Nanobody variants against a Bacillota nitrilase-family protein

The target was the nitrilase/cyanide hydratase and apolipoprotein N-acyltransferase from Bacillota.

Target sequence, possibly a single domain: MRLGAAQMFITNSVATNTSTILRTAEEARLKGVDLLVFPEMCLTGYDKKTLGQPGIEEELGRALELIGSQVEKLKIGLIIGRAEFKDRKMYNAASVILPDGVKYTYYKIHLTAAEEKFFTPGTQPLSFTYNGHRFGVIICRDQNYPELARSSCPEGTSALFILSAHYYNPAEARWKLTKNRALPIARAVENHCYVLLANAVGSHIGLISLGNSLIADPEGALVALADEASETLITCDIPGEHPQLAPGDERAV

Starting nanobody, numbered sequentially along the chain: EVQLVESGGGLVQPGGSLRLSCAASGFTFSSYGMSWVRQAPGKGLEWIGRILLLGNTFYNPSLESLVTISRDNSKNTLYLQMNSLRAEDTATYYCARLAQYQQQQAEYGFDYWGQGTTVTVSS

Predicted starting complex, target first:
Amino acid sequence: MRLGAAQMFITNSVATNTSTILRTAEEARLKGVDLLVFPEMCLTGYDKKTLGQPGIEEELGRALELIGSQVEKLKIGLIIGRAEFKDRKMYNAASVILPDGVKYTYYKIHLTAAEEKFFTPGTQPLSFTYNGHRFGVIICRDQNYPELARSSCPEGTSALFILSAHYYNPAEARWKLTKNRALPIARAVENHCYVLLANAVGSHIGLISLGNSLIADPEGALVALADEASETLITCDIPGEHPQLAPGDERAV
Amino acid sequence: EVQLVESGGGLVQPGGSLRLSCAASGFTFSSYGMSWVRQAPGKGLEWIGRILLLGNTFYNPSLESLVTISRDNSKNTLYLQMNSLRAEDTATYYCARLAQYQQQQAEYGFDYWGQGTTVTVSS
């Protein structure tokens, strides 16, 4: 099974971000990728005016429908970052969209102080199975919490996906690279699984993200590392021999 | 209001065939995956299969040779074709709409259900 992480530029335009997601999914499928993770908030960005505009929820719904049709057509699973509106609250979400029609949502649990002003924290870790493998999903600052990563990676987990958007002031961006590399590697070693971190690149909302999307293997070796400036696709192959370990993984309603 | 209404159930002889229909209203049918589920008397729910937006189908392996799921988006209708029916296929058959997003992997993948149609396979 081949996994991928997309490093992309994020804009204030849902339409532009959707086009980038769809193009990257097609490229990844041509490279044999079966499941592809994208950066935090990659569909929506962080611009308050865009997130607050009338009709944004309907626009996101149309974008997700188009993405879902492309997932079915290409037979590639996508894990995308977006704002999700539910019960008059807004969540920093990861949407898992699988070619068999199964869909999950994960809400970022550990918000930053700035995010707490706009987003509601999630309360549930996510672990799911696909093609005989188990996967976890966390978002950005969630990686600082080894207990949450553990809860997202029950025994026999093949990979943990981390959606990130490491937007900082330029002075902080360079300094933060060390921490933001060390933590995903530690999570891979601790949980004996691959870690795929998809990070944004470039400028957004007056901040900068320095890319460095990465893949760490279960031993903590970096098997892929993206640059600081390019939209890039990184990939890895995982072994096909993981048994299903969780009760109720059978197809039953 | 979302509505799913099954029809086409009834009595059929062993070895016979039957096509069930599910009329959908109150939502954009073409935007949702759809599923069939059955419940034999005194038994739990058994998933039959699902059909996605572009017509891709997925089946319970134990039923795959006996059933075919199709959809007609222009009529907002889901179909279940059943062949070579056996007495053990006697059940109430439900159509269900796949939920958009779930927060946990669970057996609950459906947000709306029909009332069901009963199929009896008997001589």
């Amino acid at each position: 099974m081949r996994l991928g992480a997309a490093q992309m530029f994020i804009t204030n335009s849902v339409a532009t971000n959707t086009s980038t997601i769809l193009r990257t999914a097609e490229e990844a499928r041509l490279k044999g990728v079966d499941l592809l993770v994208f950066p935090e908030m990659c569909l929506t960005g962080y611009d308050k005016k865009t997130l607050g505009q009338p009709g944004i929820e309907e626009e996101l719904g149309r974008a997700l429908e188009l993405i879902g049709s492309q997932v079915e057509k290409l037979k590639i699973g996508l894990i995308i970052g977006r704002a999700e509106f539910k019960d008059r609250k807004m969540y920093n979400a990861a949407s898992v969209i699988l070619p068999d029609g199964v869909k999950y949502t994960y809400y970022k649990i550990h918000l930053t102080a700035a995010e707490e002003k706009f987003f509601t924290p999630g309360t549930q870790p996510l672990s799911f199975t696909y093609n005989g493998h188990r996967f976890g999903v966390i978002i950005c600052r969630d990686q600082n919490y080894p207990e949450l990563a553990r809860s997202s990676c029950p025994e026999g987990t093949s990979a943990l996906f981390i959606l990130s958007a490491h937007y900082y002031n330029p002075a902080e961006a360079r300094w933060k690279l060390t921490k933001n590399r060390a933590l995903p590697i530690a999570r891979a070693v601790e949980n004996h699984c691959y870690v795929l971190l998809a990070n944004a690149v470039g400028s957004h909302i007056g901040l900068i993200s320095l890319g460095n999307s990465l893949i760490a293997d279960p031993e903590g070796a970096l098997v892929a590392l993206a640059d600081e400036a390019s939209e890039t696709l990184i990939t890895c192959d995982i072994p096909g021999e993981h048994p299903q370990l969780a009760p109720g993984d059978e197809r039953a309603v | 209001e979302v509505q799913l209404v099954e029809s086409g159930g009834g009595l059929v002889q062993p070895g016979g065939s039957l096509r069930l229909s599910c009329a959908a209203s109150g939502f954009t049918f073409s935007s949702y995956g759809m599923s069939w589920v059955r419940q034999a008397p005194g038994k739990g729910l058994e998933w039959i299969g699902r059909i996605l937006l572009l017509g891709n189908t997925f089946y319970n392996p134990s039923l795959e040779s006996l059933v075919t799921i199709s959809r007609d988006n222009s009529k907002n209708t889901l179909y279940l074709q059943m062949n070579s029916l056996r007495a053990e296929d006697t059940a109430t058959y439900y159509c269900a709409r796949l939920a958009q997003y779930q927060q946990q992997q669970a057996e609950y993948g459906f947000d709306y259900w029909g009332q069901g149609t009963t199929v009896t396979v008997s001589s």

All structures and binding outcomes here were predicted by computer, and none was measured.

1. The predicted binding outcome for Leu53→Gln, compared with the starting design, was a gain. Both residues at this CDR2 position hydrogen-bonded to target Glu72 through the main chain, while binder Gln104 lost its hydrogen bond to target Gln124. The contacts did not explain the improvement. The variant became the incumbent, the design on which the next replacement was made.

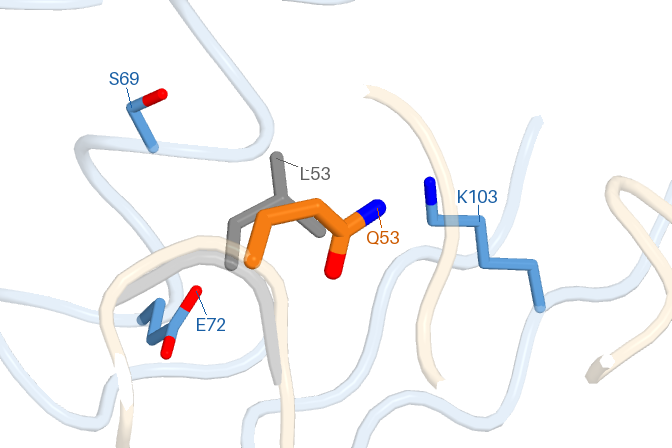
Leu53→Gln, with the old side chain in gray, the new one in orange, and target Ser69, Glu72 and Lys103 in blue. The close-ups each come from a single predicted structure, whose polar contacts are dashed; only those that persist from model to model count as bonds in the text.

2. The Tyr101→Trp variant was predicted to bind more tightly than the incumbent. The CDR3 tyrosine had lain against target strand residues Ser95, Ile97, Lys103, Tyr104 and Thr105, and tryptophan kept the same partners. Its larger indole probably covered this surface more fully. Trp101 was carried forward.

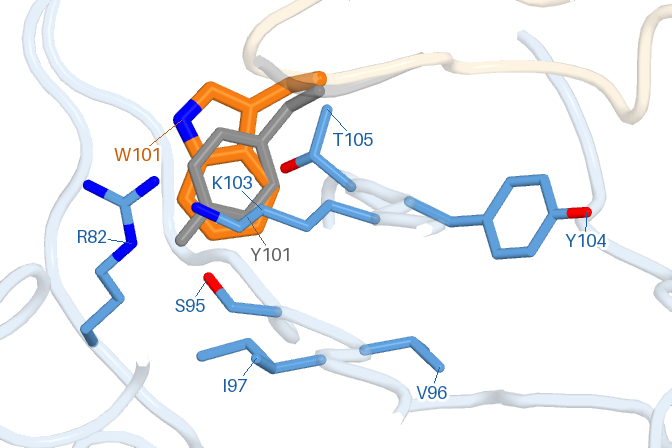
Tyr101→Trp beside target Ser95, Ile97, Lys103, Tyr104 and Thr105.

3. For Leu98→Val, the computed consequence for complex formation was a loss. Either side chain only grazed target Gly101, but farther along CDR3, Gln103 came away from target Tyr107. The shorter, β-branched valine may have supported the base of the loop less well, and Leu98 stayed.

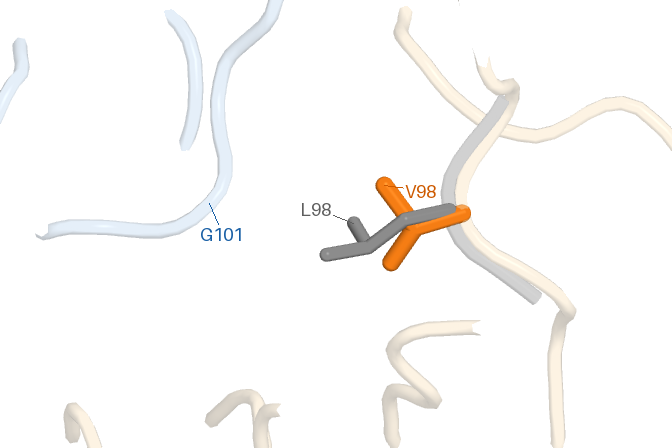
Leu98→Val near target Gly101.

4. Against the incumbent, Gln103→Met gave a large loss in predicted binding. Methionine kept the contact with target Tyr107 and added Thr105. Binder Arg50 also gained packing and a salt bridge with target Asp100, and binder Leu45 met target Val253. These additions did not account for the loss, though the site may have preferred a polar amide to a thioether. Gln103 was retained.

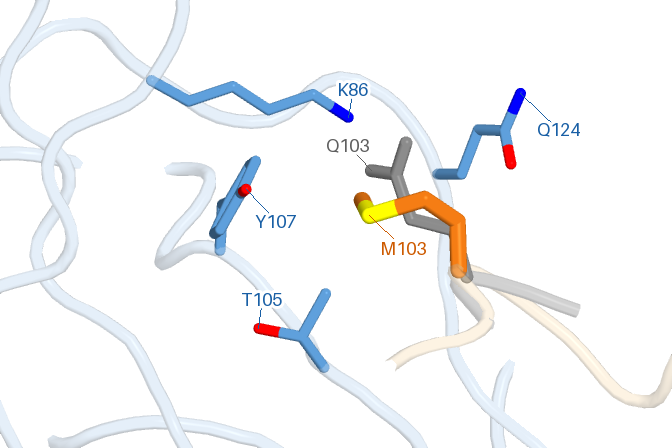
Gln103→Met among target Lys86, Thr105, Tyr107 and Gln124.

5. The Phe58→Thr variant was modelled as binding far less tightly than the incumbent. The phenyl ring in CDR2 had rested on Asp100 in a target loop, whereas the threonine variant could not be placed reliably on the target. A small polar side chain presumably could not replace the broad face of the ring, and the replacement was dropped.

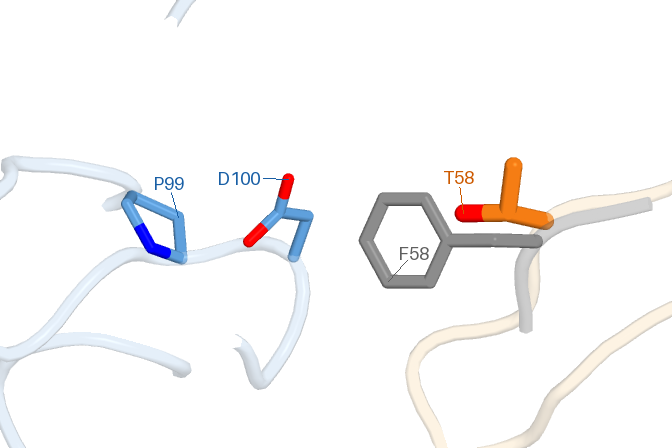
Phe58→Thr beside target Pro99 and Asp100.

6. With Leu52→His, predicted complex formation suffered a large loss. The leucine had nestled against target Glu72, Asp100 and Gly101, where a helix lay beside a loop. With histidine, the binding geometry was too uncertain to assign contacts. The flat, more polar imidazole may have fitted poorly in a space suited to an aliphatic group, and Leu52 remained.

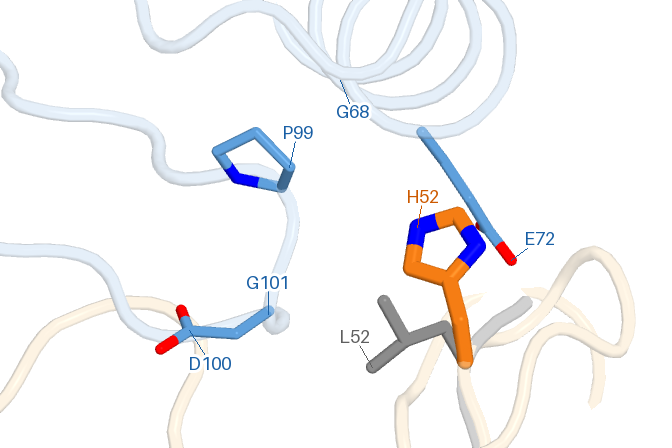
Leu52→His superposed on the incumbent's pose, with target Gly68, Glu72, Pro99, Asp100 and Gly101.

7. The computed binding outcome for Phe58→Asn, relative to the incumbent, was a large loss. As with threonine, removing the ring that covered target Asp100 left no dependable model of the complex. Together, these variants suggested that the position needed bulk or aromatic character, though they could not distinguish the two. Phe58 was kept.

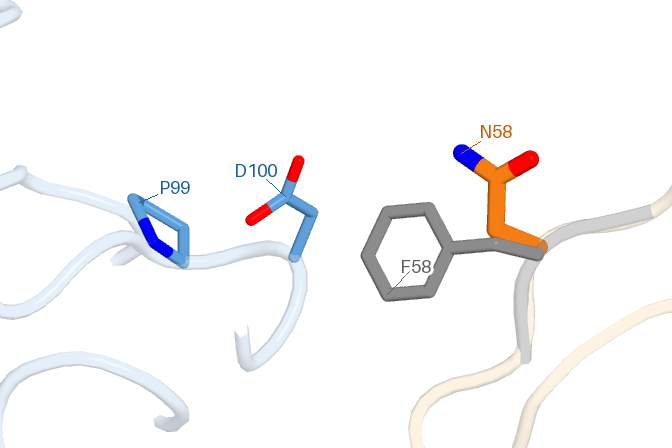
Phe58→Asn superposed on the incumbent's pose, with target Pro99 and Asp100.

8. The Gln105→Asn variant was expected to bind less tightly than the incumbent. Glutamine had leaned on target Tyr104 and hydrogen-bonded to Thr129, but asparagine, one methylene shorter, merely brushed Tyr104 and Ser127. Binder Leu54 also lost contact with target Ser69. Poorer packing against the tyrosine was a plausible cause, and the variant was set aside.

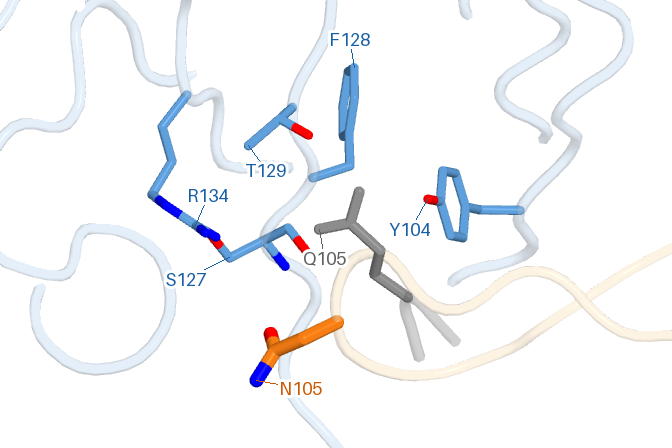
Gln105→Asn near target Tyr104, Ser127, Phe128 and Thr129.

9. Gly55→Lys made essentially no difference to predicted complex formation. The hydrogen bond to target Glu72 came from the backbone and survived the replacement, while the lysine side chain found no partner. The position apparently had room for a long, charged residue without profiting from it. The incumbent kept Gly55.

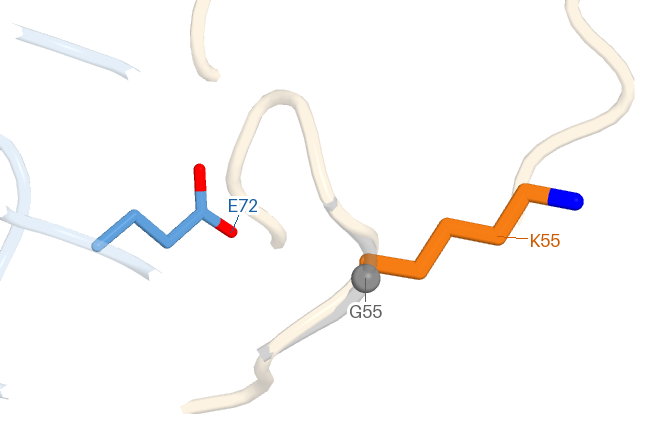
Gly55→Lys beside target Glu72.

10. Compared with the incumbent, Gln100→Glu + Gln104→Val produced a loss in modelled binding. Before and after, binder residue 100 made only glancing contact with target Lys103, as did binder residue 104 with target Tyr104 and Gln124. The new carboxylate formed no salt bridge to the lysine. The contacts left the loss unexplained, neither replacement could be blamed separately, and both were dropped.

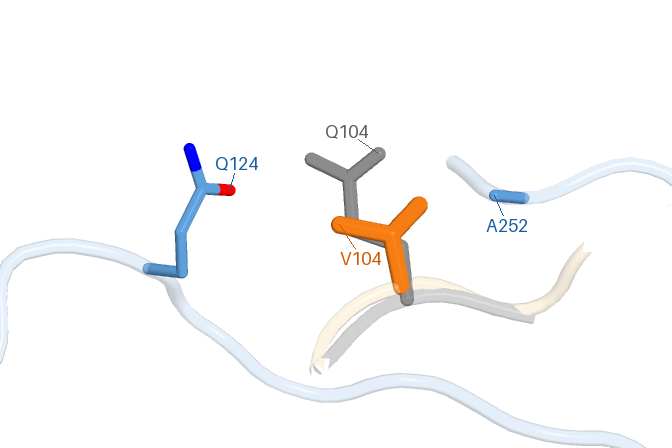
Gln104→Val, one replacement of the pair, with target Gln124 and Ala252.

11. The Asn56→Ser + Gln105→Pro variant was predicted to bind more tightly than the incumbent. Serine preserved the packing and main-chain hydrogen bond with target Glu72, and its hydroxyl bonded to the glutamate side chain, whereas the asparagine amide had reached the backbone. Proline gave up the bond to target Thr129 but lay against Tyr104 and Phe128, and binder Gln104 gained a hydrogen bond to the backbone of target Pro125. Unlike asparagine at 105, proline thus kept the tyrosine contact, consistent with packing mattering more there than the polar bond. Neither replacement was tested alone, so the credit belonged to the pair, and both were carried forward.

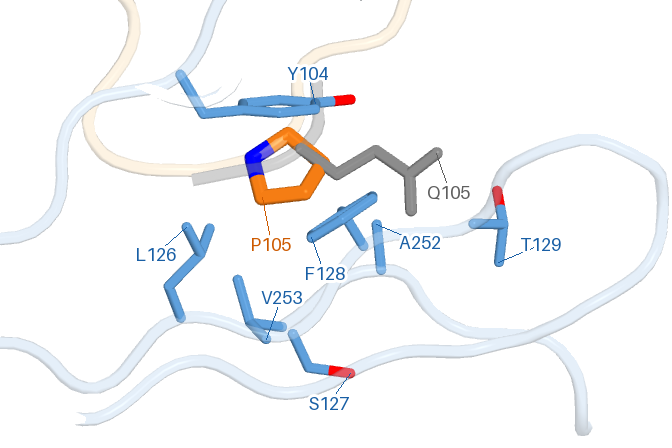
Gln105→Pro, one replacement of the pair, with target Tyr104, Leu126, Ser127, Phe128 and Thr129.

12. For Leu54→Tyr, the modelled effect on complex formation was a large loss. Tyrosine retained the contacts with Ser69 and Glu72 on the target helix, added Gly68 and hydrogen-bonded to the backbone of Glu65. Binder Gln53 and Trp101 gained hydrogen bonds to target Lys103, but Trp101 no longer lay against target Tyr104. The bulkier ring may have shifted how the nanobody sat, at a cost to CDR3 packing. Leu54 stayed.

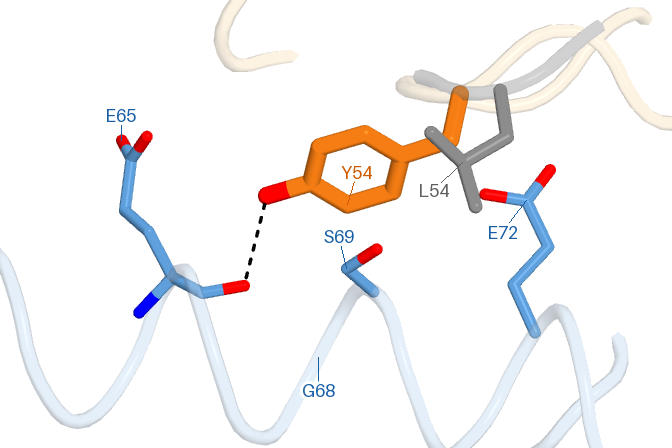
Leu54→Tyr along target Glu65, Gly68, Ser69 and Glu72.

13. The predicted binding outcome for Gly33→Ala, against the incumbent, was a gain. Neither residue at this CDR1 position touched the target consistently, but binder Leu54 gained packing against target Lys73. The effect was probably indirect, since alanine restricts the backbone more than glycine and could have steadied the neighbouring loops. Ala33 was carried forward.

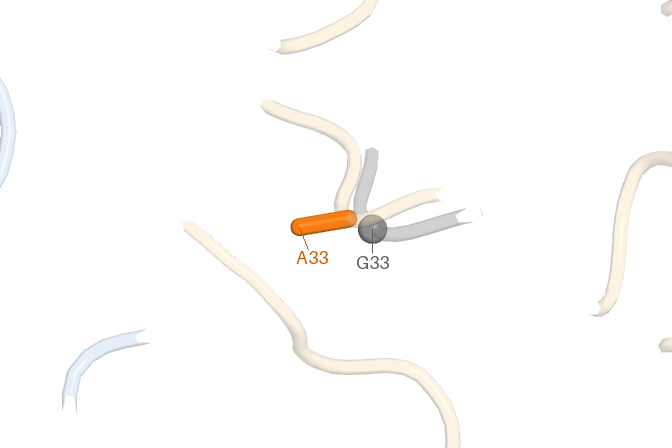
Gly33→Ala, with no target residue near enough to be drawn.

14. The Ala106→Ser variant was expected to bind about as tightly as the incumbent. The CDR3 alanine had only skimmed Glu250 and Arg251 near the end of the target chain, and serine made no persistent contact. So marginal an interaction probably contributed little, and Ala106 remained.

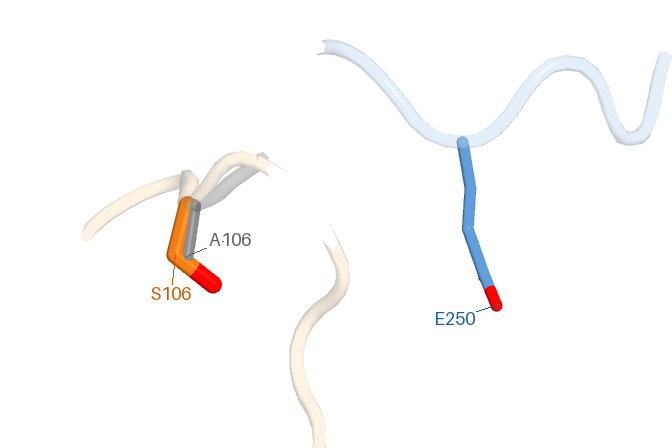
Ala106→Ser near target Glu250.

The best design overall was variant 13, which carried Gly33→Ala + Leu53→Gln + Asn56→Ser + Tyr101→Trp + Gln105→Pro. It ranked far above the start in predicted binding, and its interface was modelled with confidence.

Final sequence: EVQLVESGGGLVQPGGSLRLSCAASGFTFSSYAMSWVRQAPGKGLEWIGRILQLGSTFYNPSLESLVTISRDNSKNTLYLQMNSLRAEDTATYYCARLAQWQQQPAEYGFDYWGQGTTVTVSS

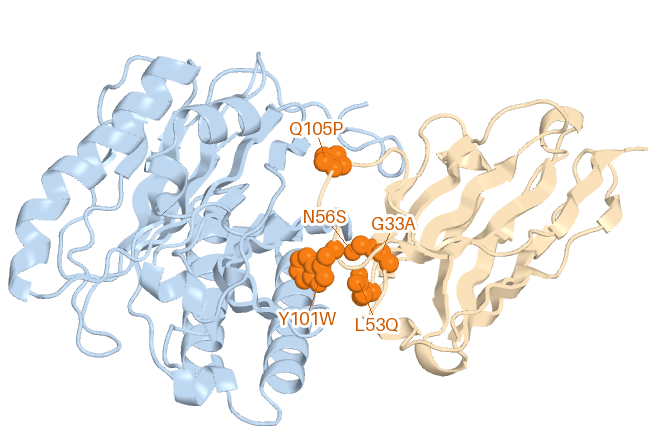
The whole final complex, with the target in pale blue, the binder in pale orange and the side chains that differ from the start as orange spheres.

The predictions favored a binder that held the target's Glu72 helix and Asp100 loop with CDR2. The backbone of binder residues 53 to 56 hydrogen-bonded to Glu72, supported by aliphatic leucines at 52 and 54 and a phenyl ring at 58. Glutamine was preferred to leucine at 53 and, away from the contact surface, alanine to glycine at 33.

On the target's strands, they favored a large aromatic at binder position 101, followed by Gln102 pairing its backbone with target Lys103 and Thr105, and Gln103 lying against target Tyr107. Proline at binder position 105, against target Tyr104 and Phe128, did well in combination with a small hydroxyl side chain at 56.

The predictions weighed most heavily against histidine at binder position 52, tyrosine at 54, small polar residues at 58 and methionine at 103. They also disfavored valine at 98, asparagine at 105, and glutamate at 100 paired with valine at 104. Added contacts alone were a poor guide to predicted affinity.